User: A glutamine sits on a helix of UPF0125 protein SSPSH_002329 from Salinisphaera, amid small hydrophobic residues and near several charged ones. What does a nanobody need at this site?

Target: MSESIDIEVVLALPDECLRRHIRLNTPASAAVALQASGLDRAYRERVGEDTPPLGVYGRKIKPDYLLKSGDRLEIYRPLTADPRQRRRARADARRRGETADSDGSSSG

Starting nanobody: QLQLVESGGGLVQAGGSMRLSCAASGTEGLYWMGWHRQAPGKQRELVAKIVQDITDYDDSVKGRFTISRDNTKNTVYLQMNSLKVEDTAVYYCAAYKLSSYNKPYWGQGTQVTVSS

Advisor: Comparing mutations of the binder helps show that. Every structure and binding effect here is computed by a prediction model, not measured. That glutamine is the target's Gln35; numbering runs sequentially along each chain, without an antibody scheme.

User: What does W32T+D58W+Y101I do? The binder's Trp32 in CDR1 hydrogen-bonds to target Gln35, its Asp58 in CDR2 grazes target Arg41, and its Tyr101 in CDR3 covers target Ala31, Leu34, Thr51 and Pro63.

Advisor: The predicted effect is positive, making this the running best. The pose shifts: Thr32 keeps the hydrogen bond, Trp58 rests against Arg41, and Ile101 loses Thr51 but bonds to Gln35 through its backbone. Binder Tyr96 and Leu98 also gain contacts, so the repositioning may be what helps.

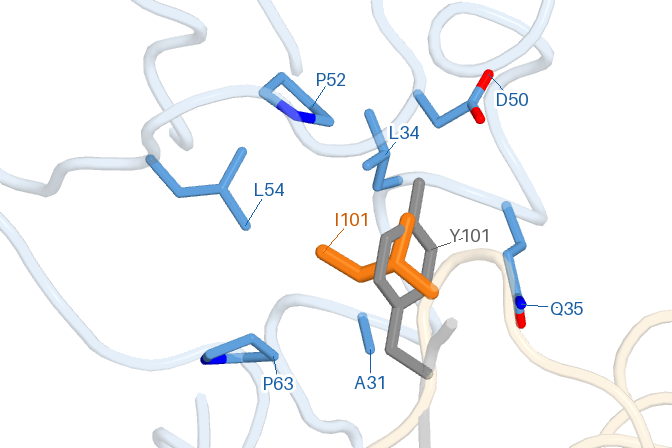
Y101I near target Leu34, Gln35 and Pro63, with the old side chain gray, the new one orange and target residues blue. Dashes in these pictures mark polar contacts in a single prediction; some don't hold up in repeat predictions, and the text doesn't count them.

User: And Y96M+S100E, in CDR3? Tyr96 lies against target Gln35, which Ser100 hydrogen-bonds through its backbone.

Advisor: Predicted binding is essentially unchanged, so the running best stays. Met96 only brushes Gln35, while Glu100 keeps the backbone bond, which needs no particular side chain. Gains and losses elsewhere may cancel.

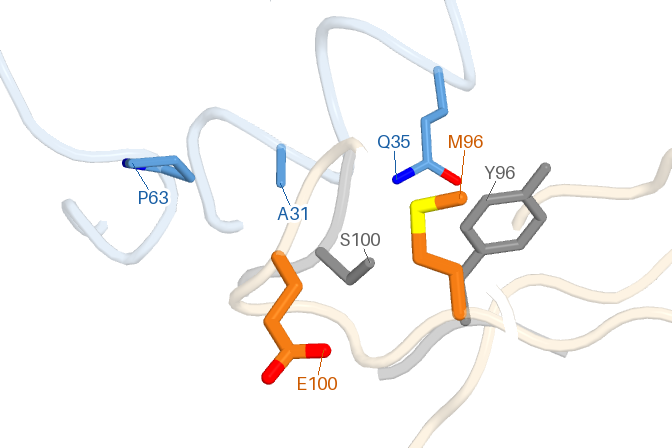
Y96M+S100E beside target Ala31, Gln35 and Pro63.

User: What about Y57F+Y96Q? Tyr57 in CDR2 hardly reaches target Arg41, and Tyr96 still leans on target Gln35.

Advisor: The modelled interaction gets weaker, and both are dropped. Phe57 remains marginal, and Gln96 scarcely meets Gln35. Methionine also loosens that contact without an overall penalty, so glutamine's polarity or the missing hydroxyl at 57 may matter instead.

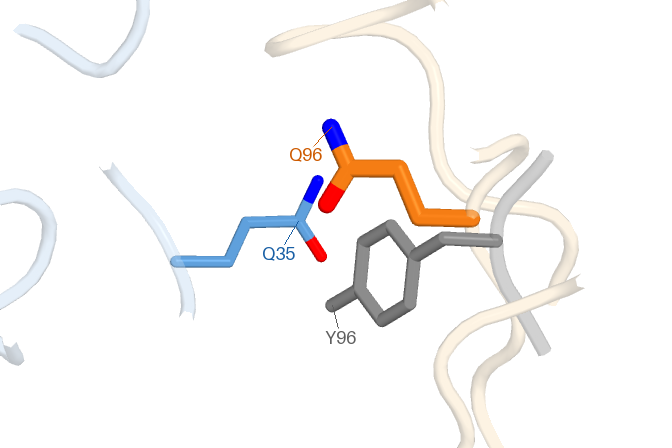
Y96Q next to target Gln35.

User: How does Y31I+I101Y fare? Tyr31 in CDR1 touches target Val32, and Ile101 sits against target Ala31, Leu34 and Pro63.

Advisor: It is predicted to improve binding and becomes the running best. Ile31 meets both Ala31 and Val32. Tyr101 keeps isoleucine's contacts, reaches target Thr51 and hydrogen-bonds to the backbone of target Pro52. A long ring with a polar tip plausibly suits this hydrophobic patch edged by backbone, though neither mutation is tested alone.

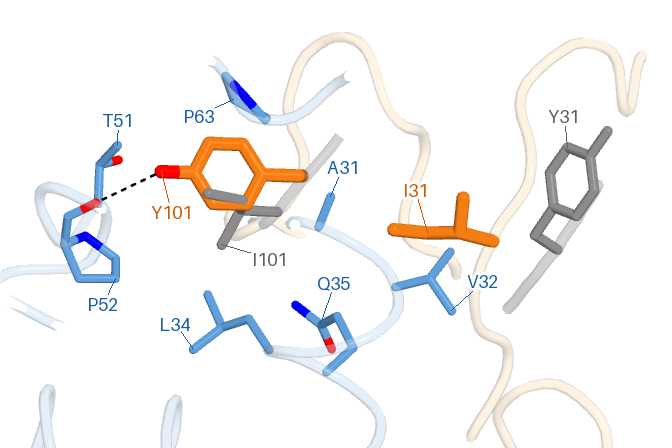
Y31I+I101Y among target Ala31, Val32, Thr51 and Pro52.

User: Consider K49Y+V51Y, in CDR2. Lys49 hydrogen-bonds to target Gln35 and forms a salt bridge with target Asp40; Val51 nestles against target Gln35 and Ala36.

Advisor: The predicted effect is strongly negative, so neither is kept. No reliable pose emerges to show new contacts. Tyrosine cannot replace lysine's charge, and two rings probably crowd the helix.

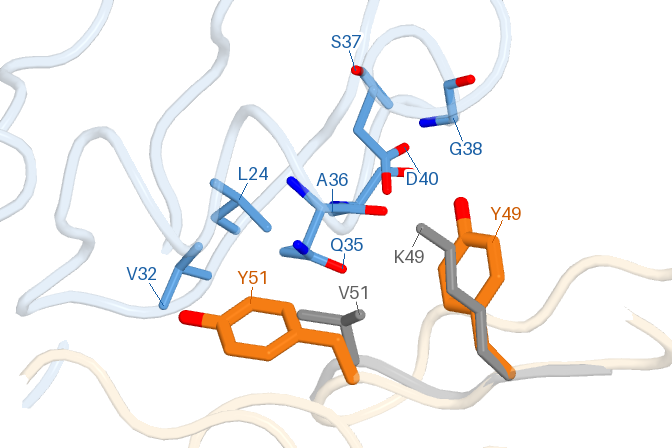
K49Y+V51Y laid onto the earlier pose, by target Gln35, Ala36 and Asp40.

User: What happens with V51L+W58Y? Val51 faces that same helix, and Trp58 lies along target Arg41.

Advisor: The modelled interaction gets much weaker, and the running best stands. The binder cannot be placed with confidence. Both mutations look conservative, but leucine may be too long for valine's space; an effect at 58 cannot be excluded.

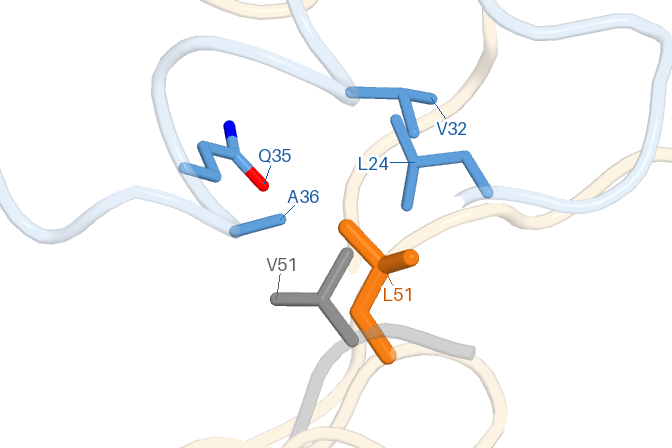
V51L near target Val32, Gln35 and Ala36.

User: And T32N+K49G+Q52Y? Thr32 now just skims target Gln35, Lys49 holds target Gln35 and Asp40, and Gln52 in CDR2 contacts target Leu24 and bonds to the backbone of target Asn25.

Advisor: This is predicted to impair binding severely and is discarded. The pose is uncertain. Glycine removes lysine's charge and side-chain hydrogen bonds, a likely cost, although either accompanying mutation could contribute.

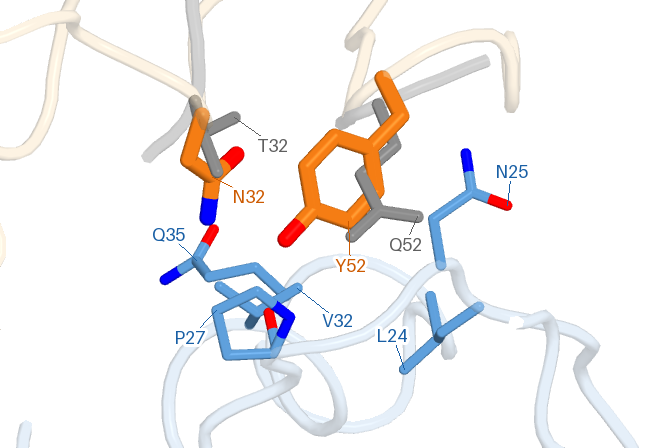
T32N+Q52Y overlaid on the earlier pose, with target Leu24, Asn25 and Gln35.

User: What of D56E+W58D+L98F? Asp56 in CDR2 pairs with target Arg41, Trp58 rests on that arginine, and Leu98 in CDR3 touches target Pro63 and Asp64.

Advisor: The modelled interaction gets stronger, and all three carry forward. Glu56 and Asp58 both form salt bridges with Arg41, though Glu56 approaches the like charge of target Asp40. Phe98 spreads over target Pro27, Ala28, Ser29, Val32 and Leu66. Arginine can engage two carboxylates at once, which may explain the gain, but the ring's share is unresolved.

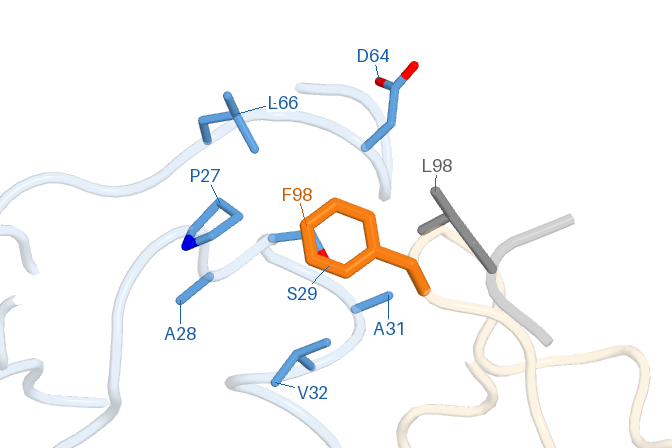
L98F beside target Pro27, Ser29, Val32 and Leu66.

User: How about V51L+Q52E? Val51 adjoins target Gln35 and Ala36, and Gln52 follows the target strand at Leu24 and Asn25.

Advisor: A large negative effect is predicted, leaving the running best in place. Again there is no dependable pose. Both designs with Leu51 behave this way, suggesting a tight space, though Glu52 also lacks the amide that could donate a bond to the strand.

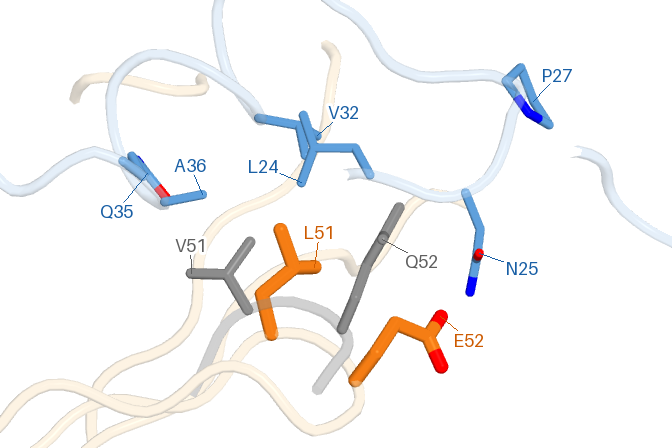
V51L+Q52E placed on the earlier pose, near target Leu24, Asn25 and Ala36.

User: What does E56Y+D58Q+F98L give? Both acids pair with target Arg41, while Phe98 covers the target surface around Ser29.

Advisor: It is predicted to impair binding and is not kept. Tyr56 contacts target Ala36 and bonds to its backbone, Gln58 has no lasting partner, and Leu98 touches target Asp64. Losing both salt bridges is a likely cause.

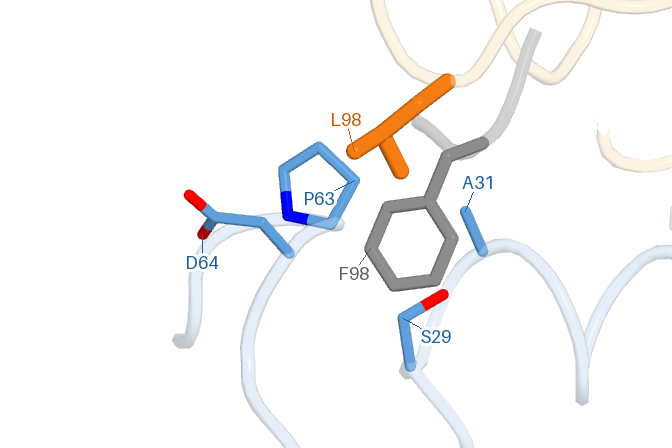
F98L near target Ser29 and Asp64, with the old binder laid onto the new pose.

User: And E56S+D58Q+S99K? That replaces the same acids at target Arg41, plus Ser99 in CDR3, which touches target Asp64.

Advisor: The modelled interaction gets far weaker, so the running best holds. The pose moves, and neither Ser56 nor Gln58 keeps a steady contact. Lys99 touches Asp64 without forming a salt bridge. This again suggests that Arg41 needs an acidic partner.

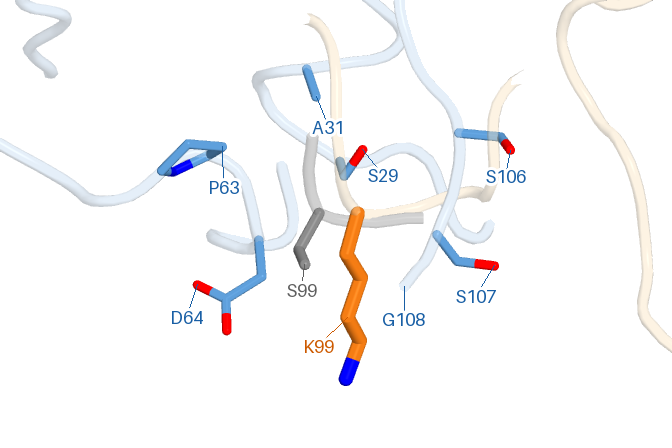
S99K with target Ser29, Pro63 and Asp64.

User: What about F98V+K103E, in CDR3? Phe98 lies across target Pro27, Ser29 and their neighbours, while Lys103 has no consistent target contact.

Advisor: Here the predicted effect is positive, giving a new running best. Val98 settles against target Pro63 and Asp64, and Glu103 stays unengaged. Binder Lys49 gains a hydrogen bond to target Gln35, and binder Ile31 and Gln52 add packing. A smaller residue at 98 may let the other loops seat better, but the charge reversal could act in ways the contacts don't show.

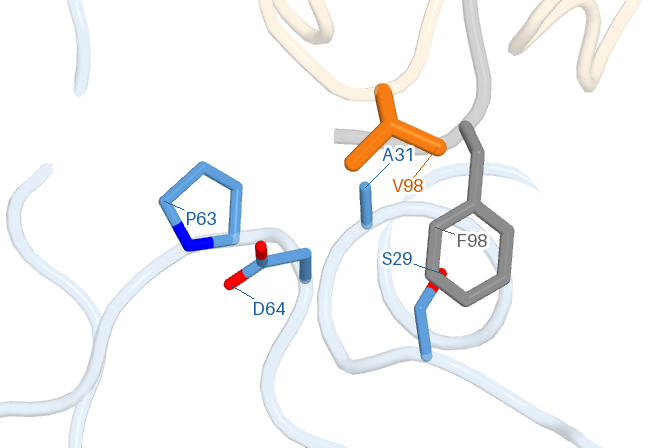
F98V by target Pro63 and Asp64, with the old binder superimposed on the new pose.

User: Consider K49E+N102L. Lys49 engages target Gln35 and Asp40. Asn102 in CDR3 hydrogen-bonds to target Arg44 and the backbone of target Asp50, and rests against target Thr51 and Pro52.

Advisor: The pair is predicted to impair binding greatly and is set aside. No trustworthy pose results. Glu49 would presumably repel Asp40, and leucine cannot make asparagine's side-chain hydrogen bonds.

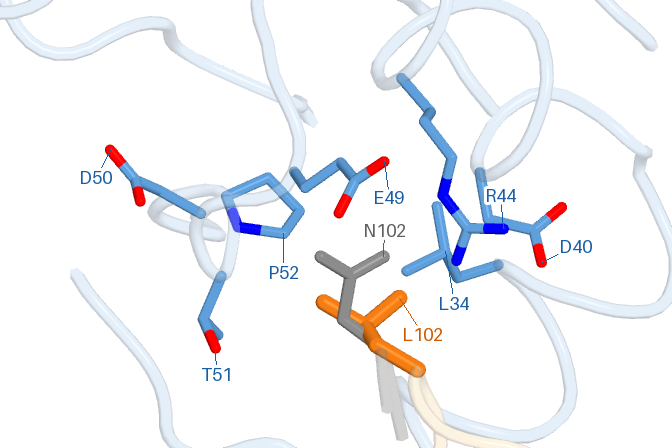
N102L among target Arg44, Asp50, Thr51 and Pro52.

User: How does Y57V+D58E+Y96G do? Tyr57 grazes target Arg41, Asp58 pairs with it, and Tyr96 flanks target Gln35.

Advisor: The predicted effect is sharply negative, and none carries forward. Glu58 preserves the salt bridge, but Val57 and Gly96 make no steady contact. Binder Lys49 loses a bond to Gln35, and binder Leu46, in the framework, leaves Arg41. Removing two rings may deprive the loops of support.

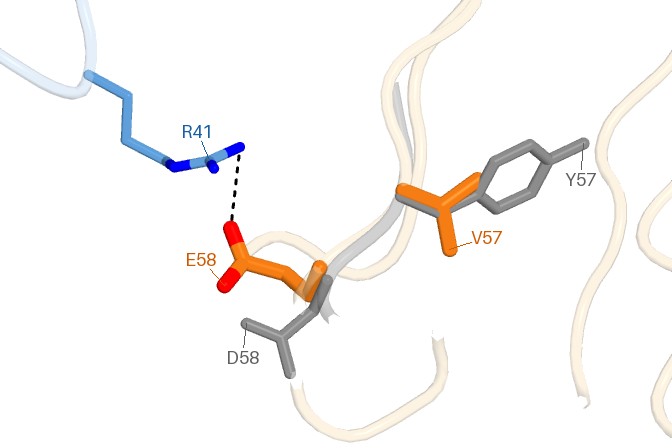
Y57V+D58E beside target Arg41.

User: And Q52K+N102V? Gln52 touches target Leu24, Asn25 and Val32, and Asn102 bonds to target Arg44 and Asp50.

Advisor: The modelled interaction becomes much weaker, so the running best is unchanged. Lys52 bonds to the backbone of target Asn25 and Pro27 but loses Leu24. Val102 still meets target Thr51 and Pro52, without the hydrogen bonds. That polar network probably matters, although Lys52 may share the blame.

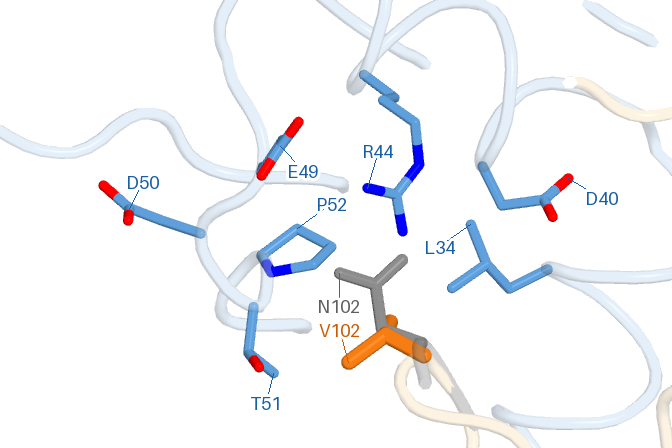
N102V near target Arg44, Asp50, Thr51 and Pro52.

User: What happens with I31L+V51A+Y101H? Ile31 touches target Ala31 and Val32, Val51 meets target Val32, Gln35 and Ala36, and Tyr101 fills the target patch around Leu34, Pro52 and Pro63.

Advisor: Its predicted effect is negative, and it is not adopted. Leu31 and His101 lose steady contact, while Ala51 retains Gln35 and Ala36. Giving up tyrosine's broad packing is plausibly the main cost, but it is not isolated.

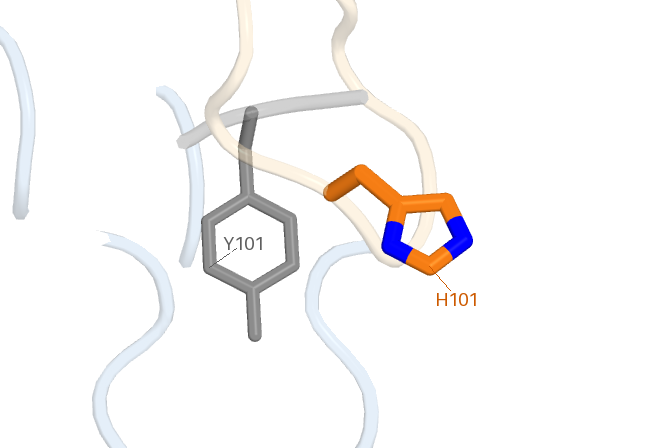
Y101H, with the old binder laid onto the new pose and no target residue close enough to draw.

User: Which design comes out best overall?

Advisor: The running best after F98V+K103E. It differs from the start by Y31I+W32T+D56E+L98V+K103E, and is predicted to bind far better, with a confidently modelled interface.

Final nanobody: QLQLVESGGGLVQAGGSMRLSCAASGTEGLITMGWHRQAPGKQRELVAKIVQDITEYDDSVKGRFTISRDNTKNTVYLQMNSLKVEDTAVYYCAAYKVSSYNEPYWGQGTQVTVSS

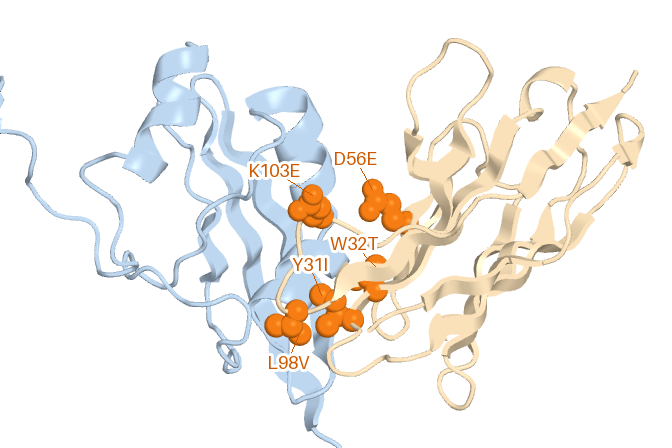
The whole final complex, with the target pale blue, the binder pale orange and side chains that differ from the start as orange spheres.

User: So what does this target want from a binder?

Advisor: The predictions favor surrounding target Gln35 with the binder's Thr32, Lys49, Val51, Tyr96 and the backbone of Tyr101. Because the mutations come in groups, individual preferences are inferences.

In CDR2, they favor lysine at 49 for target Asp40, compact valine at 51, glutamine at 52 along the target strand, and acids at 56 and 58 for target Arg41. In CDR3, they favor tyrosine at 101 for the hydrophobic patch and asparagine at 102 for target Arg44 and Asp50. Modest branched hydrophobic residues suit binder positions 31 and 98.

They argue against replacing Lys49, enlarging Val51, neutralizing both acids, stripping the rings from 57 and 96 together, or trading the hydrogen bonds at 102 for hydrophobic contact alone.